# Designing a minibinder against Immunity protein 50

The target is Immunity protein 50, or possibly one domain of it.

Target sequence: MNIIDQIQRNIFLEKIFPEGLDSNLLIGNLDLRLDGNLLVDIHTLQKPHIEIPKWGIWNKDYNVIVIKILCSGLSDMHITNWMGNKFSGVNFIYKNNRYIISSKEANSSVSITCSGLIFQECSTYIME

The site combines helical residues (I11, F12, K15, P53, K54), a strand running from F119 to C122, and loop residues including R9, N10, I50 and I52. An 82-residue minibinder meets it mainly through its third helix.

Starting binder: MKEVKEAIEILEAFLELYAKAVGKNPPLAKAIAKSFKATAKYARKALKKYPPNDPESRAAKEKIESFIQAMKMFGVDEKELN

A model of the two together, with the target as the first chain:
Amino acid sequence: MNIIDQIQRNIFLEKIFPEGLDSNLLIGNLDLRLDGNLLVDIHTLQKPHIEIPKWGIWNKDYNVIVIKILCSGLSDMHITNWMGNKFSGVNFIYKNNRYIISSKEANSSVSITCSGLIFQECSTYIME
Amino acid sequence: MKEVKEAIEILEAFLELYAKAVGKNPPLAKAIAKSFKATAKYARKALKKYPPNDPESRAAKEKIESFIQAMKMFGVDEKELN
């Protein structure tokens, strides 16, 4: 499933990833709010389709794009061995009127279930 | 809601032009951003004439806000959009 199609306010994401987001992603920082919303940082190693002047030069000034998404109506979250979390195959599933974002490695897993996904912003950094 | 939908089409056109101009032709990018701002302001005002709980009105509002967010992400100064 192409997650970008499921994200509200996604026009910028469609422009930089017109063929969708590949599955080799990192589920990064999680900001769990008392109101039941979760801010999730999704990191991608994918080169944007178009140049974004304020980000500088791909593979010189940045090589990771961080997509901040608001997960509204959070209903379930499971995390095992957070410190083992790394870039891996991340799945996006729509089932029973819920979005499920999950990754699973041998001894590490993250699963997030919510009712809505809303694009907030992107940021960038350079990873060795 | 014809006028709101037409304004949304114009916002899309300006976004496409802005994406091509930014970083390559700063005076053109600035002019496009100014035109986008005027169109977005018109679209928001025109949308207020319609019931806010109507599904068509909510969809239009979300589309307008998504185009504004995209302009911000391409690098337009927030002052140029206000």

Every structure and binding outcome here is a computed prediction, not a measurement. Each step alters the template, the best design so far.

## Step 1: K24->V + M73->E

Binder loop residue K24 has no stable target contact, while M73 in helix 3 rests against target F12, F119, E121 and C122. The pair brings no predicted change in binding and is not adopted. V24 remains uninvolved. E73 keeps most of the packing and hydrogen-bonds to the backbone of target C122, perhaps offsetting the cost of a charge there.

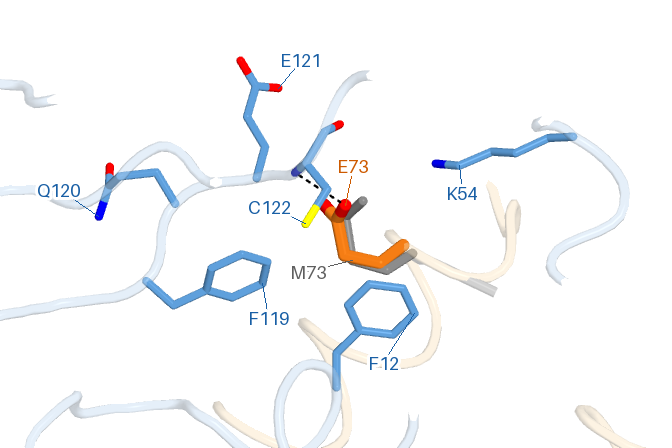
M73->E near target F12, F119, E121 and C122, with the old side chain gray, the new one orange and target residues blue. Each close-up shows one of several predicted models, with close polar atoms joined by dashes; the description keeps to bonds found in a majority of the models.

## Step 2: M73->F

The same binder methionine, lying between target F12 and the strand, becomes aromatic. The predicted affinity trails that of the template, so M73 stays. F73 no longer reaches target C122, and binder S66 and Q69 lose contacts. A rigid ring probably fits less readily than the flexible chains of methionine and glutamate.

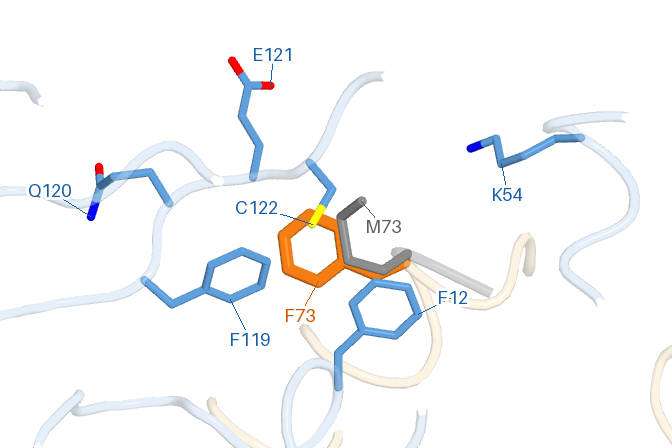
M73->F beside target F12, F119, E121 and C122.

## Step 3: Q69->L

Binder Q69 in helix 3 lies against target F119 and hydrogen-bonds to the Q120 backbone. The variant is predicted to gain substantial affinity and becomes the template. L69 gives up that bond but packs against both residues, while binder S66 gains a hydrogen bond to the target R9 backbone. Covering F119 with a nonpolar side chain likely outweighs the lost polar contact.

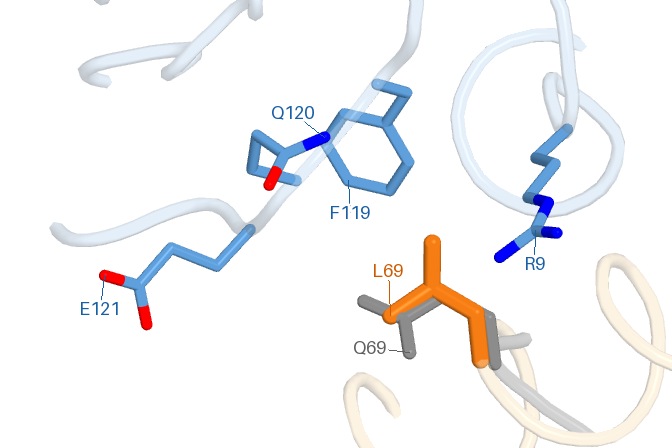
Q69->L beside target F119 and Q120.

## Step 4: G23->F

Binder loop residue G23 only grazes target P53. With phenylalanine here, the template is expected to remain the better binder. F23 reaches target E51 and P53, but binder M73 loses a backbone hydrogen bond to target K54. The loop may need glycine's flexibility more than extra contact.

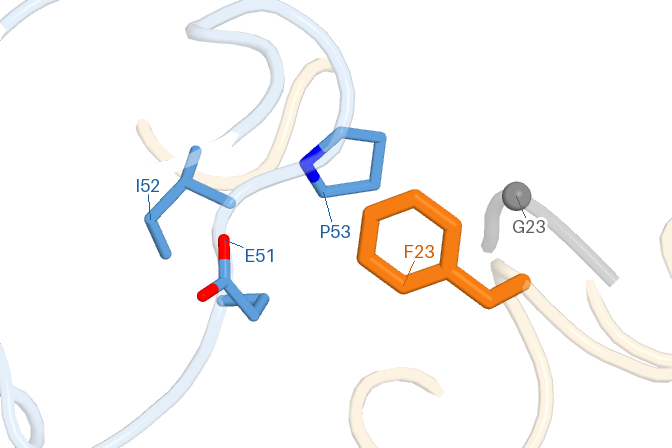
G23->F beside target E51, I52 and P53.

## Step 5: F67->M + L69->A

In binder helix 3, F67 touches target I11, and L69 covers target F119 and Q120. The prediction is a much worse binder, and the pair is dropped. M67 still meets I11, but A69 makes no lasting contact. Uncovering the strand is the likelier cause, though neither substitution is isolated.

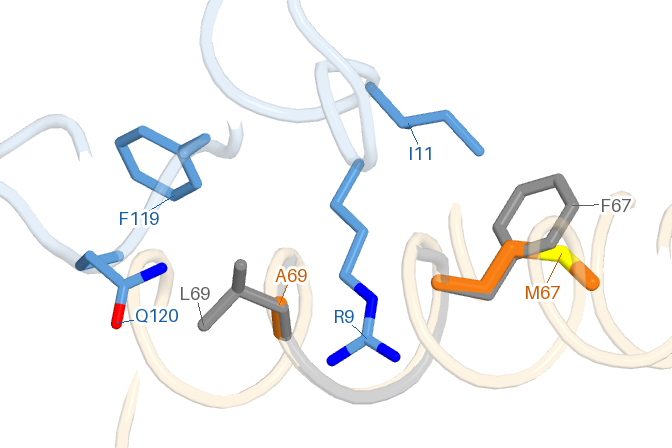
F67->M + L69->A near target I11, F119 and Q120.

## Step 6: E62->L + F67->M

Binder E62 in helix 3 forms a salt bridge with target R9, and F67 leans on target I11. The modelled affinity falls below the template's, so neither is replaced. L62 loses touch with the target, while M67 retains I11. The missing charge pair plausibly matters, but methionine may share the blame.

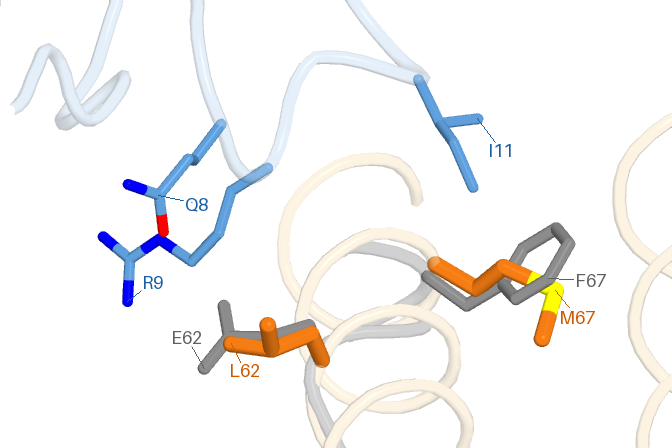
E62->L + F67->M near target Q8, R9 and I11.

## Step 7: L15->W + V22->T

Binder L15 in helix 1 rests on target K15, and loop residue V22 on target P53. This variant is predicted to lose affinity and is set aside. W15 adds contact with target I11, but T22 scarcely reaches P53 and binder S66 loses its bond to the target R9 backbone. Either tryptophan's bulk or threonine's polarity could be responsible.

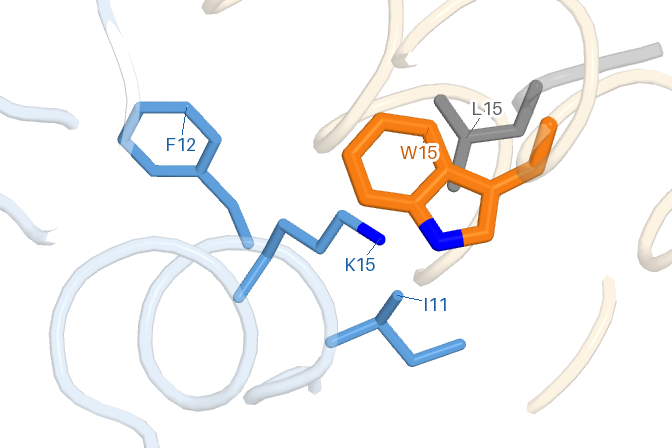
L15->W beside target I11, F12 and K15.

## Step 8: E16->K + E65->D

Binder E16 in helix 1 pairs with the charge of target K15, while E65 in helix 3 lies along target R9. Against this pair, the template is predicted to bind far better and stays. K16 disengages. D65 forms a salt bridge with R9, yet binder S66 loses its hydrogen bonds to the backbone of target R9, N10 and I11, probably a poor exchange.

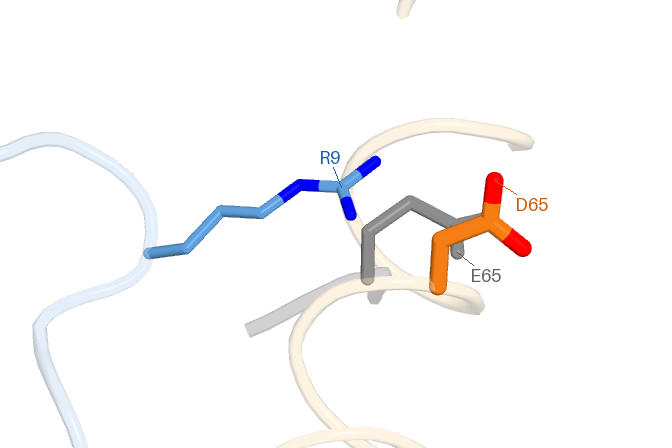
E65->D beside target R9.

## Step 9: E16->K + L69->F

Binder E16 again gives up its pairing with target K15, now alongside a change to L69, which covers target F119 and Q120. The model shows essentially unchanged binding, and the template stands. K16 only brushes K15, while F69 keeps both strand contacts and adds target R9. Unless the ring compensates, the salt bridge looks dispensable, pointing to E65->D in step 8.

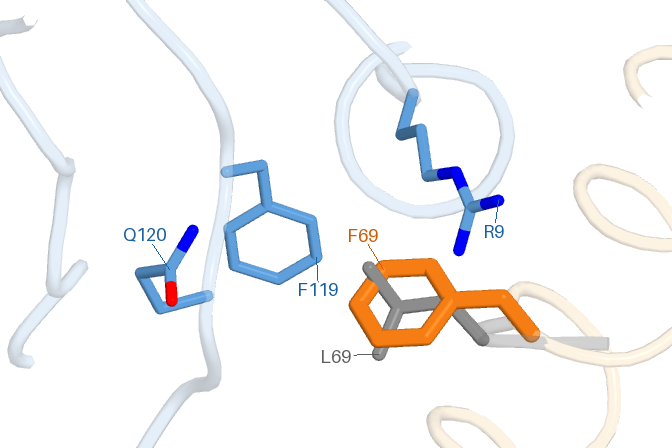
L69->F beside target R9, F119 and Q120.

## Step 10: E65->R + F67->L

Binder E65 lies along target R9, and F67 against target I11. The predicted affinity roughly equals the template's, and the pair is not kept. R65 still packs against R9 despite their like charges. L67 holds I11, which binder K63 now also touches. Position 65 may depend more on side-chain length than on charge.

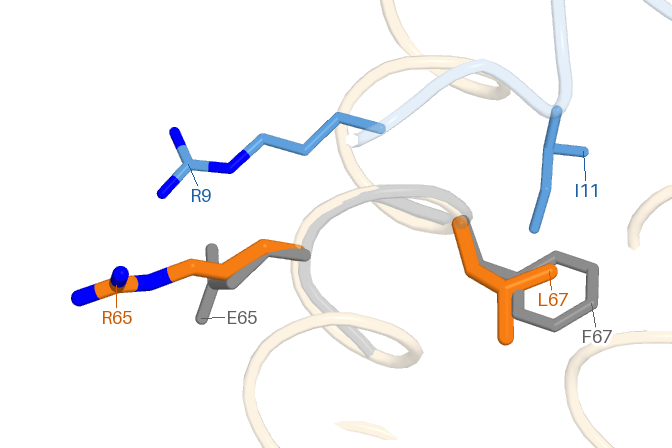
E65->R + F67->L beside target R9 and I11.

## Step 11: G23->M + S66->E

Binder G23 skims target P53, while S66 in helix 3 hydrogen-bonds to the backbone of target R9, N10 and I11. The variant is expected to lose much affinity and is discarded. M23 reaches target E51 and P53. E66 keeps the N10 and I11 bonds but not the R9 bond, and binder E65, L69 and A70 shed contacts. Crowding at either position could contribute.

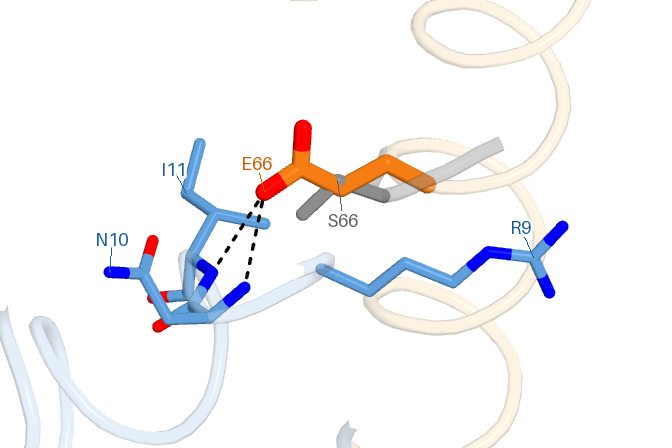
S66->E beside target R9, N10 and I11.

## Step 12: S66->I

Binder S66, hydrogen-bonded along target R9 to I11, is now replaced alone. The template is predicted to remain the stronger binder. I66 packs against R9 and I11 but makes none of those bonds. A branched hydrocarbon presumably leaves the backbone's polar groups without a partner.

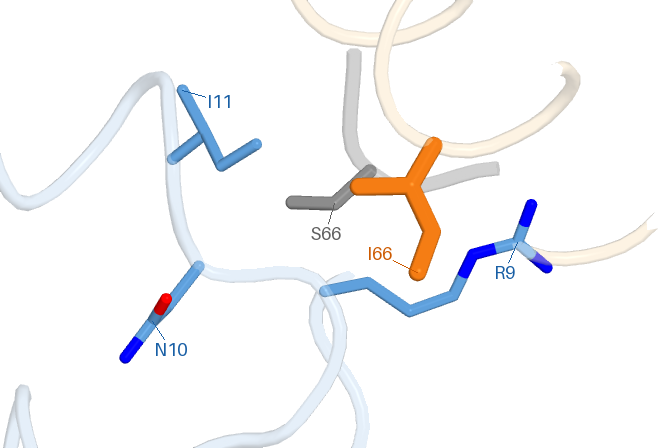
S66->I beside target R9, N10 and I11.

## Step 13: S66->Y

Tyrosine replaces the binder serine that lies along the backbone of target R9 to I11. The computed result is a far worse binder, so S66 stays. Y66 keeps only the I11 hydrogen bond, and binder E65, F67 and L69 lose contacts. A hydroxyl is apparently not enough; the side chain also needs to be small.

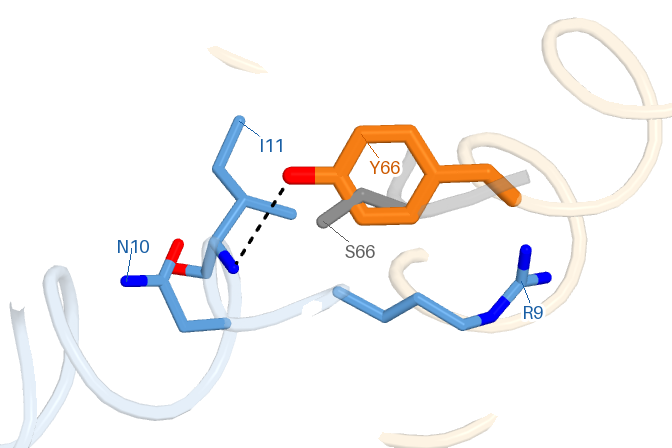
S66->Y beside target R9, N10 and I11.

## Step 14: L15->A + E65->D

Binder L15 contacts target K15, and E65 contacts target R9. The predicted affinity falls far short of the template's, and both residues are retained. A15 loses its contact. As in step 8, D65 bridges to R9 while binder S66 loses its bonds to the target backbone. The repetition implicates aspartate, although it is never tested alone.

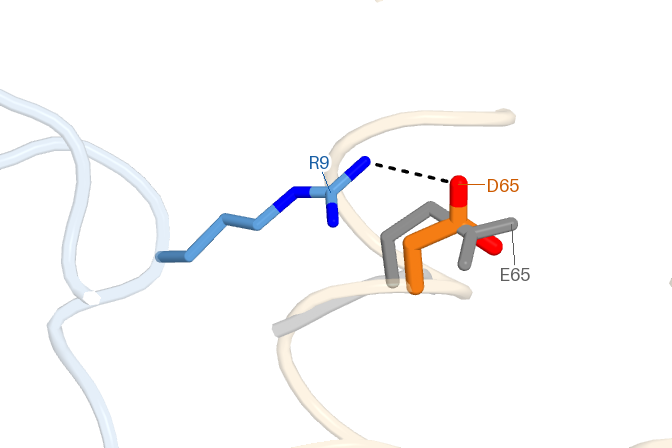
E65->D next to target R9.

## Step 15: E65->F + A70->G

Binder E65 flanks target R9, and A70 in helix 3 nestles against target I11 and F12. The variant is predicted to lose considerable affinity and goes no further. F65 still meets R9, but G70 hardly reaches F12, and binder S66 loses its bonds to target R9 and N10. Glycine may leave a gap and loosen the helix, though the ring could also interfere.

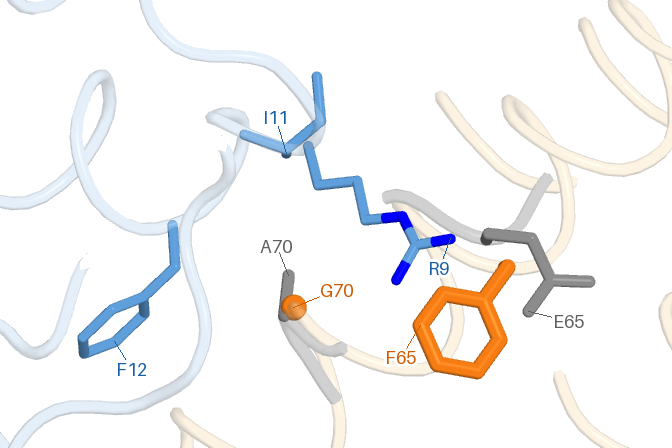
E65->F + A70->G beside target R9, I11 and F12.

## Step 16: D54->E + F67->L

Binder loop residue D54 has no persistent target contact, while F67 sits against target I11. With this pair, the template is predicted to be outperformed, and the variant replaces it. E54 stays off the interface. L67 keeps I11, and binder K63 joins it. The same contacts appeared without a gain in step 10, so they do not settle which substitution helps.

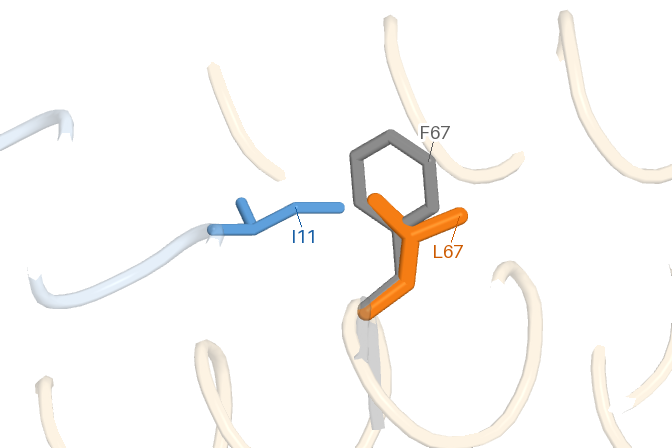
F67->L beside target I11.

## Step 17: E16->D

Binder E16 forms the salt bridge with target K15. Shortening it gives no appreciable change in predicted binding, and the template is unchanged. D16 preserves the bridge, though binder L15 slips off target K15. This fits the earlier suggestion that position 16 is permissive.

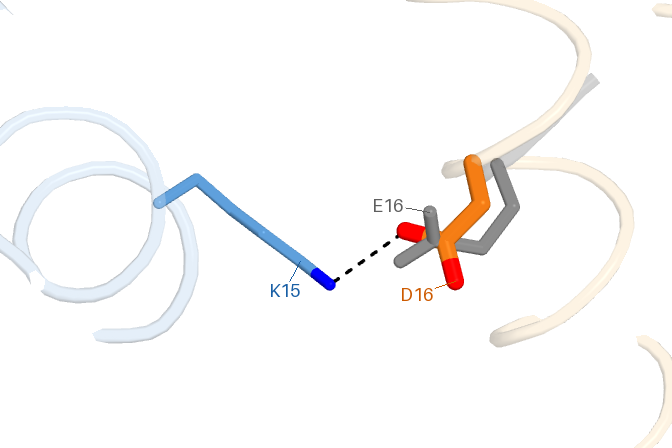
E16->D beside target K15.

## Step 18: M73->E + D77->E

Binder M73 touches target F12, F119, E121 and C122, whereas loop residue D77 has no stable partner. The modelled affinity about matches the template's, and the pair is left out. E77 remains unengaged. E73 again swaps packing against C122 for a hydrogen bond to its backbone, apparently an even trade.

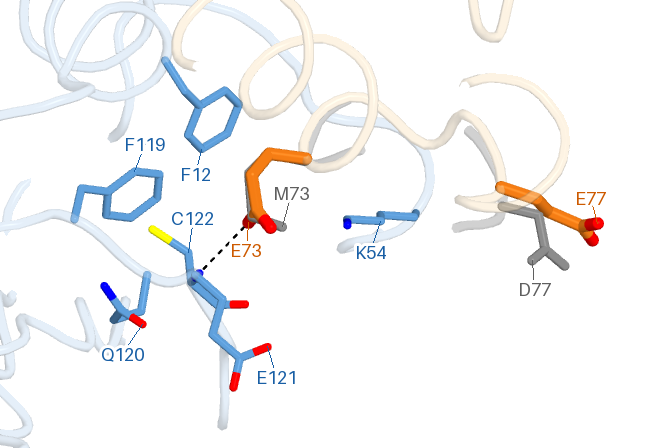
M73->E + D77->E, shown with target F12, F119, E121 and C122.

## Step 19: E62->I + L69->M

Binder E62 pairs with target R9, and L69 covers target F119 and Q120. This variant is expected to lose a great deal of affinity and is not adopted. M69 keeps both strand contacts, but I62 only grazes target Q8 and R9, and binder E65 takes over the salt bridge. With step 6, this suggests that E62 matters, though methionine may add to the loss.

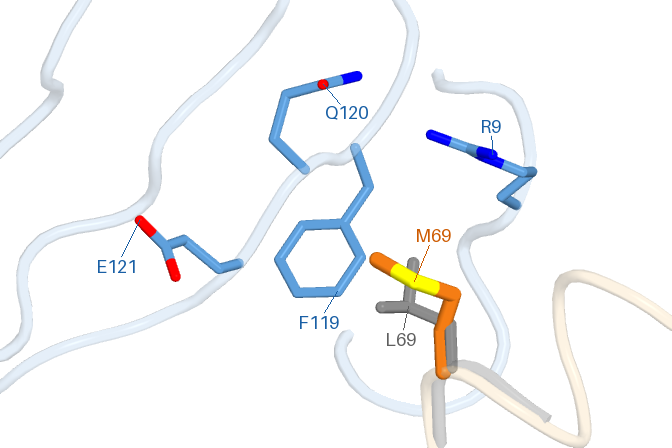
L69->M beside target R9, F119, Q120 and E121.

## The resulting design

The best design comes from step 16 and carries D54->E + F67->L + Q69->L. It is predicted to bind far better than the start, with a confidently modelled interface.

Final binder: MKEVKEAIEILEAFLELYAKAVGKNPPLAKAIAKSFKATAKYARKALKKYPPNEPESRAAKEKIESLILAMKMFGVDEKELN

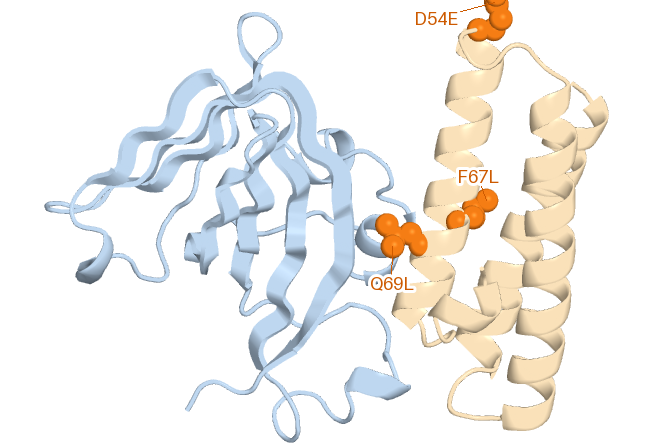
The whole final complex, with the target pale blue, the binder pale orange and side chains differing from the start as orange spheres.

## What this target wants

The predictions favor a closely seated helix 3. Binder position 66 suits a small hydrogen-bonding residue, serine, against the backbone of target R9 to I11. Position 69 needs a sizeable nonpolar side chain over target F119 and Q120, with leucine best supported. Binder L67 and A70 cover target I11, while A70, M73 and the untested F74 surround target F12. Position 73 takes flexible methionine or glutamate.

Around target R9, paired substitutions suggest keeping an acid at binder position 62 and a long polar chain at 65. The charge at binder position 16 appears less important.

The predictions argue against bulk at binder positions 23 and 66, phenylalanine at 73 and, less certainly, aspartate at 65 or trimming L15, L69 or A70. Added contacts repeatedly accompany weaker predicted binding when hydrogen bonds elsewhere are lost, especially those of binder S66.